# Substitutions in a minibinder against a Roseovarius DUF5658 protein

The target is a DUF5658 domain-containing protein from Roseovarius.

Target sequence: MSDLVFIWAVYLLAQFADVATTRAALRGGLVEANPLMARLMGLTGNWWAVKFGVALAAGILLTWLGQERWIMLLAAITGGVAVNNWRLLRKERERR

Starting binder: QELRDDDGGLILELETDGVVIEVFRVKEPDGPPPAAITQVPEELEFFYSLFFESGLVRRDDAIEAVERYLRENGSPEDLALFREAVRRALQ

Predicted complex (target, then binder):
Amino acid sequence: MSDLVFIWAVYLLAQFADVATTRAALRGGLVEANPLMARLMGLTGNWWAVKFGVALAAGILLTWLGQERWIMLLAAITGGVAVNNWRLLRKERERR
Amino acid sequence: QELRDDDGGLILELETDGVVIEVFRVKEPDGPPPAAITQVPEELEFFYSLFFESGLVRRDDAIEAVERYLRENGSPEDLALFREAVRRALQ
């Protein structure tokens, strides 16, 4: 099995988890504080498509440059954000 | 500084004492629009913008933090604008 295939699978899973938990969190009474994401979410209801597009472009570029370690780092960061989003969402629902 | 008509989702952009405060209506196609509220020191705005990741906070905490900031560093007019912007964002 190619390490590149595994790295991309983890990367895309992390991106999906981040988008899914963010959407759930916004509907659950959390608000976005990142100025870049907030501006994007205000400009379009398809902010998730832009996020996926940027993620795909970044991953392809890093693959082309032979920098697969950076893809894994991005996956870890994004996965951590998704976990944090999930924890905040659970915490907010318990307080209601 | 001025309350907007929800153009592009942006309802309010205030700068007070080196802090930029923005209120957005998130344009979600299938539900009530959630609010996005940012409060970022002007000099740190670039660094917060380097990440294409969500920075989620509790709505009440975000509102309270901005209201406290505006009471201490802003004008009554700025506070009134913020309160109206939040009301529009949550309707």

All structures and binding effects here are computed predictions, not measurements.

## 1. Positions 52, 54 and 55

With F52Q, S54W and G55F on the binder, predicted affinity falls far below that of the starting design, our initial template. Originally, binder F52 lies against a hydrophobic patch including target L36, M37 and V54, while S54 and G55 hydrogen-bond to target E32. The mutant cannot be placed reliably, and no single substitution can be blamed.

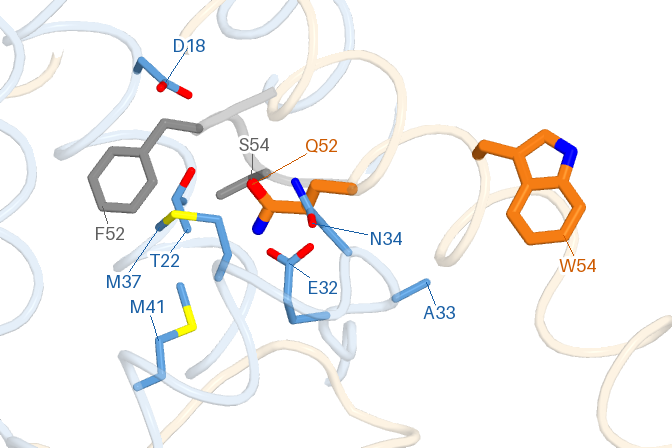
S54W and F52Q overlaid on the template's pose near target T22, E32 and M37, with old side chains gray, new ones orange and target residues blue. The close-ups each come from a single predicted structure, whose polar contacts are dashed; the text goes by what most predictions agree on, which may be fewer bonds.

## 2. Positions 24, 53 and 55

Carrying F24Y, E53F and G55K, the binder improves in predicted binding and becomes the template. Binder F53 gives up a salt bridge to target K51, but removes a negative charge beside target D18 and rests against I77, T78 and V81. That trade plausibly helps, although it is not isolated. Binder Y24 and K55 preserve their predecessors' contacts.

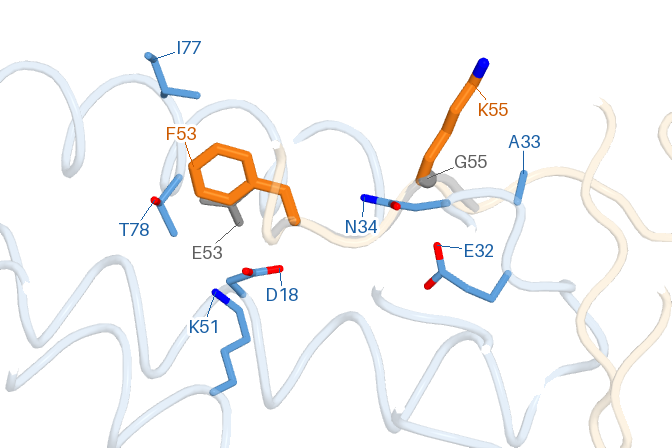
E53F and G55K with target D18, E32, A33, K51 and I77.

## 3. Position 52

For F52Y, the predicted verdict is an equivalent binder, so the template stays. Tyrosine covers the same patch around target L36, M37 and V54, and its hydroxyl finds no evident partner.

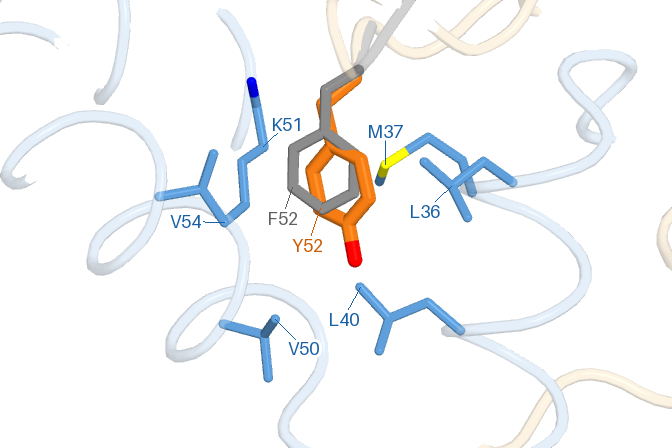
F52Y beside target L36, M37, K51 and V54.

## 4. Position 56

Following L56I, the complex shows improved predicted binding, and this mutant becomes the template. Both isomers touch target T22, A25, L26, L30 and N85, so the beta-branched shape may simply fit better. Elsewhere, binder Y24 gains a hydrogen bond to target R39, and binder E28 meets target R27.

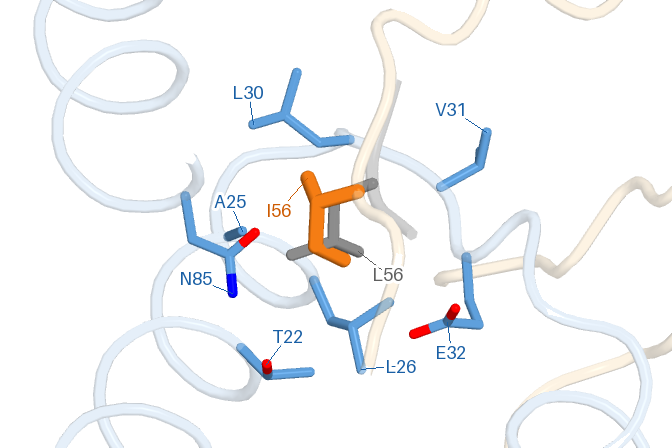
L56I among target T22, A25, L26, L30 and N85.

## 5. Position 15

Were the binder to take on E15V, the expected result would be a large loss of binding. E15, on the binder's first strand, has no persistent target contact, yet the mutant's placement becomes uncertain. The contacts do not explain this.

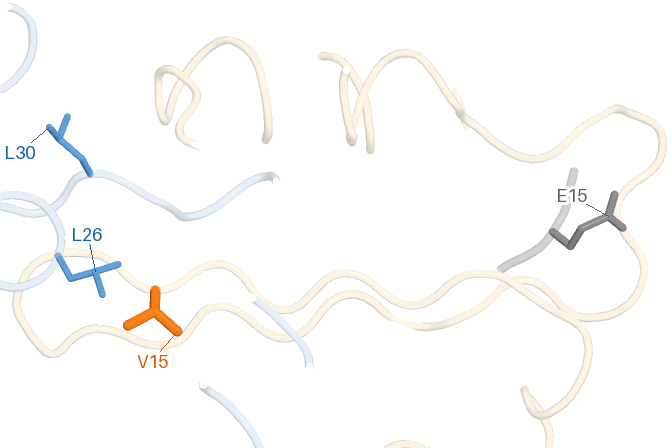
E15V overlaid on the template's pose, with target L26 and L30.

## 6. Position 27

With K27P in place, modelled binding is far weaker than for the template. Binder K27 hydrogen-bonds to the backbone of target M41 and G42 and lies along L43 and T44. Proline only grazes target M41. It has no backbone NH and restricts the loop's shape, either of which could explain the loss.

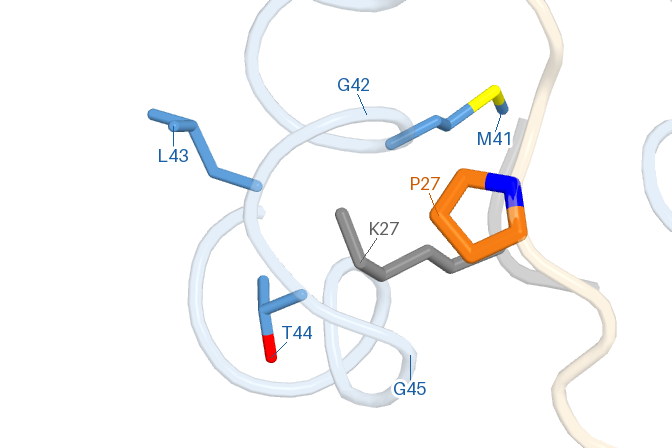
K27P beside target M41 through G45.

## 7. Positions 17 and 35

With D17K and A35V on the binder, predicted affinity roughly matches the template's, and neither is kept. Binder position 17 makes no lasting contact with either charge. V35 loses alanine's backbone hydrogen bond to target E32 and only brushes that region, apparently at little cost.

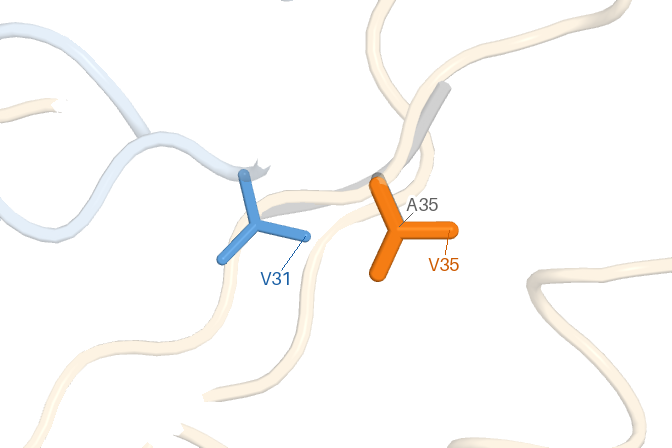
A35V beside target V31.

## 8. Positions 22, 52 and 55

Carrying E22V, F52W and K55T, the binder is severely impaired in predicted binding. V22 forfeits the salt bridge to target R39. W52 loses contact with target M37, L40 and V50, perhaps because the larger ring fits poorly. T55 keeps its backbone hydrogen bonds but leaves target N34. Any of these could contribute.

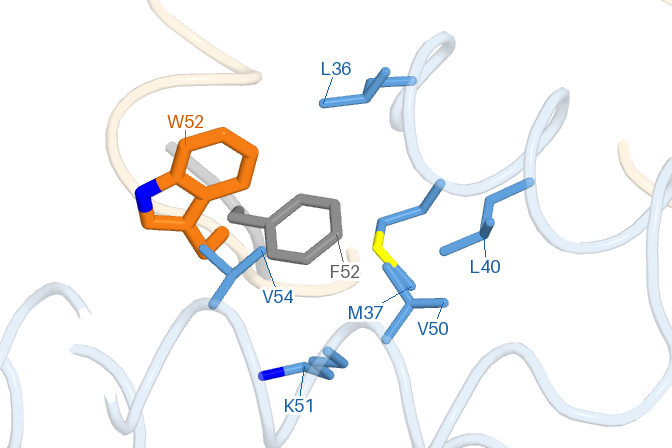
F52W with target L36, M37, L40, V50 and V54.

## 9. Positions 34 and 50

For P34A with L50F, the computed verdict is an improved binder, which becomes the template. A34 touches target L26 as proline did, and binder helix position 50 has no steady contact before or after. Binder P29 and P32 newly reach target G45 and R27, respectively. Removing a proline may let that loop settle, but the substitutions are not tested separately.

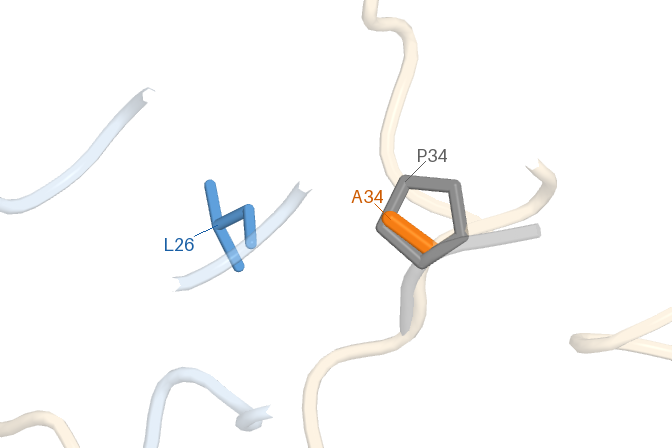
P34A beside target L26.

## 10. Position 36

Following A36V, the complex shows greatly impaired predicted binding. This binder strand position still meets target E32 and A38, but binder K27 loses its hydrogen bond to target G42 and its contacts with L43 and T44. The added bulk may displace the K27 loop.

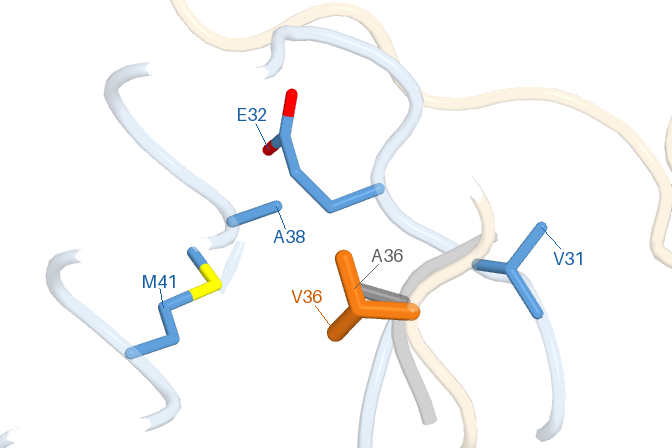
A36V among target V31, E32, A38 and M41.

## 11. Position 28

Were the binder to take on E28D, essentially no change in binding would be expected, so the template stands. Glutamate forms salt bridges with target R23 and R27 and a hydrogen bond with W47. The shorter aspartate retains only the R27 bridge, suggesting the others are dispensable.

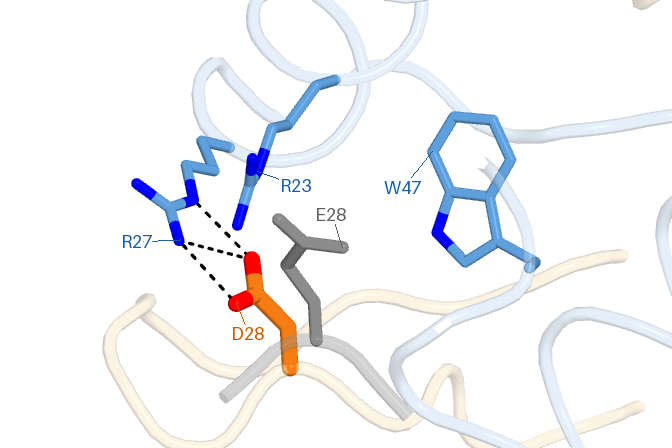
E28D with target R23, R27 and W47.

## 12. Positions 30 and 45

With D30P and E45D in place, predicted binding is about the same as for the template, which is retained. Where binder D30 only skimmed target R27, proline rests against R23, L26 and R27. However, binder E28 loses its R27 salt bridge, possibly cancelling the gain. Binder position 45 remains peripheral.

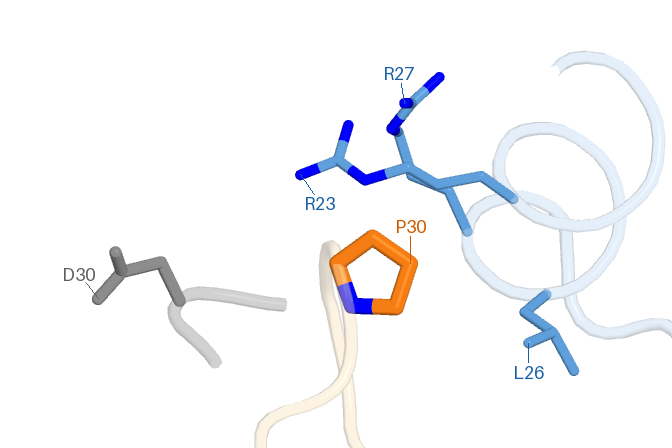
D30P near target R23, L26 and R27, with the template overlaid on the mutant's pose.

## 13. Positions 34, 35 and 52

With A34D, A35M and F52L on the binder, predicted affinity drops sharply. D34 brings a charge near hydrophobic target L26 and loosens that contact, while binder I56 also loses L26. M35 remains marginal, and L52 keeps its backbone hydrogen bond to target K51 but no longer nestles against it. Either the added charge or the missing ring could matter.

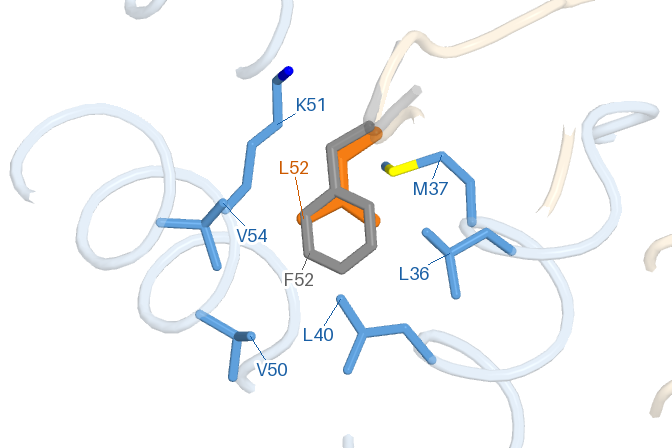
F52L with target L36, M37, K51 and V54.

## 14. Positions 8 and 35

Carrying G8Y and A35W, the binder is predicted to bind far less well than the template. Both positions previously made only glancing contact, whereas Y8 now leans on target L43 and W35 on target V31. These added contacts do not explain the loss, though strain within the binder is possible.

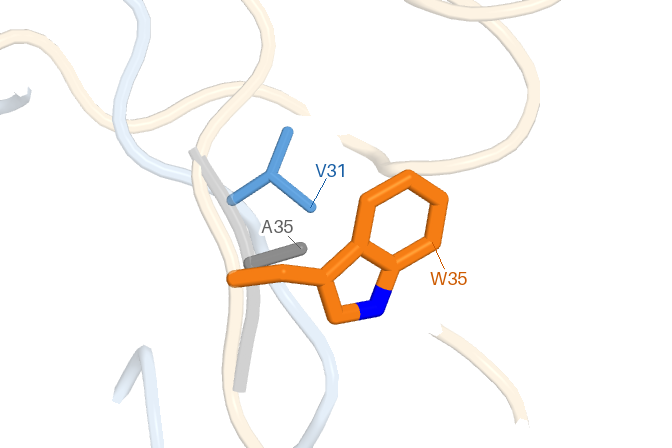
A35W beside target V31.

## 15. Positions 32 and 51

For P32R with F51W, the modelled verdict is an equivalent binder, and neither substitution is carried forward. R32 replaces proline's contact with target R27 with a nearby like charge, and R27 switches its salt bridge from binder E28 to D30. Binder W51 gains a backbone hydrogen bond to target N34, so gains and losses may balance.

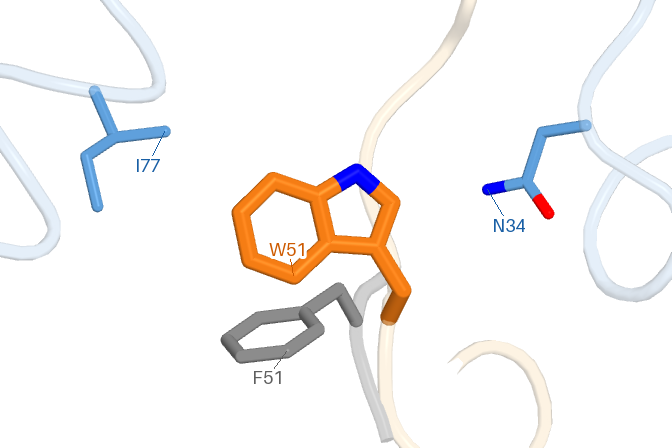
F51W with target N34 and I77.

## 16. Positions 38 and 56

Following T38H and I56F, the complex shows much poorer predicted binding. H38 keeps threonine's contacts with target A33 and P35. F56 additionally reaches target V31 and E32, but its binder neighbours K55 and V57 lose their packing against target A33. The ring may be too large for this site, although histidine could share the blame.

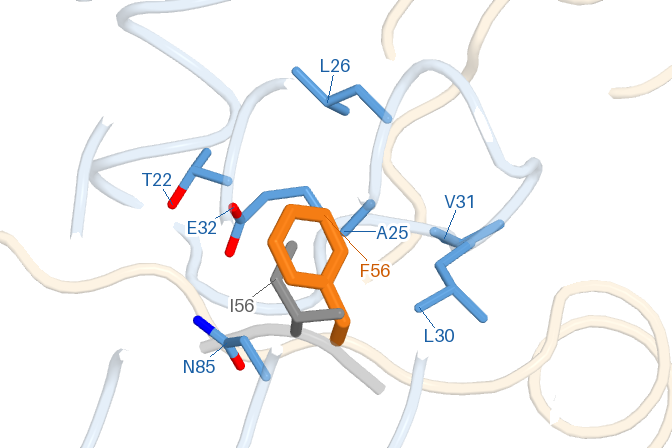
I56F among target T22, L26, L30, V31 and E32.

## 17. Positions 32 and 56

Were the binder to take on P32S and I56M, the predicted result would be a loss of binding. S32 lets go of target R27, and binder E28 loses target R23 and W47. Like phenylalanine, M56 extends to target V31 and E32, and it adds a backbone hydrogen bond to N85. This fits a preference for a compact side chain at 56 without proving it.

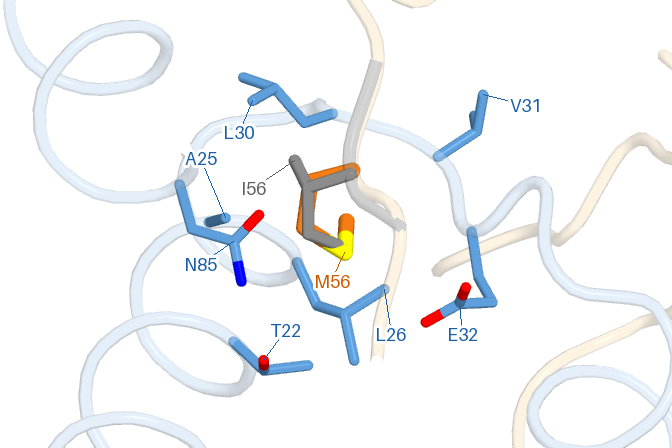
I56M among target L26, V31, E32 and N85.

## 18. Positions 8, 27 and 34

With G8Y, K27Q and A34V in place, computed binding is far weaker than for the template. Q27 keeps the backbone pairing with target M41 but loses the G42 hydrogen bond and the L43 contact. Binder Y8 meets target L43, and V34 still touches target L26. Both G8Y and a disturbed K27 feature in earlier large losses, so the cause is ambiguous.

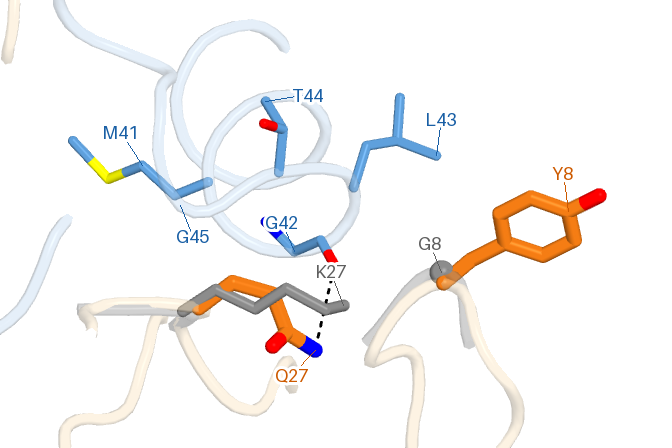
K27Q and G8Y beside target M41 through G45.

## What this target wants from a binder

The best design is mutant 9, which carries F24Y, P34A, L50F, E53F, G55K and L56I. It is predicted to bind far better than the start, with a confidently modelled interface.

Final binder: QELRDDDGGLILELETDGVVIEVYRVKEPDGPPAAAITQVPEELEFFYSFFFFSKIVRRDDAIEAVERYLRENGSPEDLALFREAVRRALQ

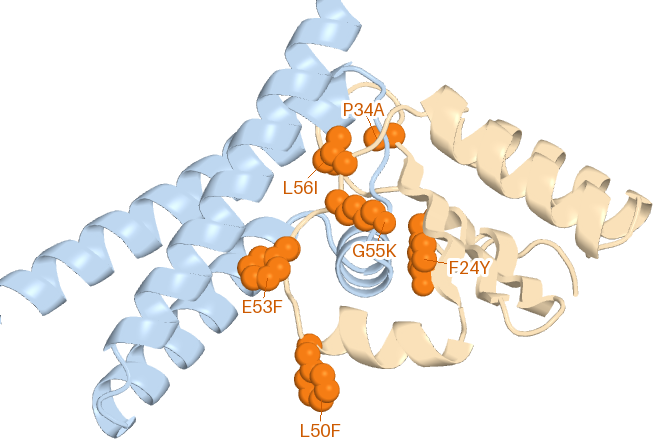
The final complex, with the target pale blue, the binder pale orange and side chains changed from the start as orange spheres.

The predictions favor a closely fitted loop at binder positions 52 to 57. Position 52 suits phenylalanine or tyrosine against target L36, M37 and V54. Position 53 appears to prefer a hydrophobic ring by target I77 over an acid near D18. Small, polar S54 hydrogen-bonds to target D18, T22 and N85, and isoleucine is the best residue tried at 56. The backbones of binder I37, K55 and V57 hydrogen-bond to the target's V31 to A33 loop.

The models also favor lysine at binder 27 against target M41 through T44, and alanine over valine at binder 36. Binder E22 supplies an acid for target R39, while either acid serves at binder 28 opposite target R27.

The predictions argue against proline at binder 27 and valine at 15, even though the latter makes no steady contact. Less certainly, since these substitutions came in groups, they disfavor tryptophan or nonaromatic residues at 52, phenylalanine or methionine at 56, and tyrosine at 8. Preserving the existing fit and backbone hydrogen bonds appears to matter more than reaching extra target residues.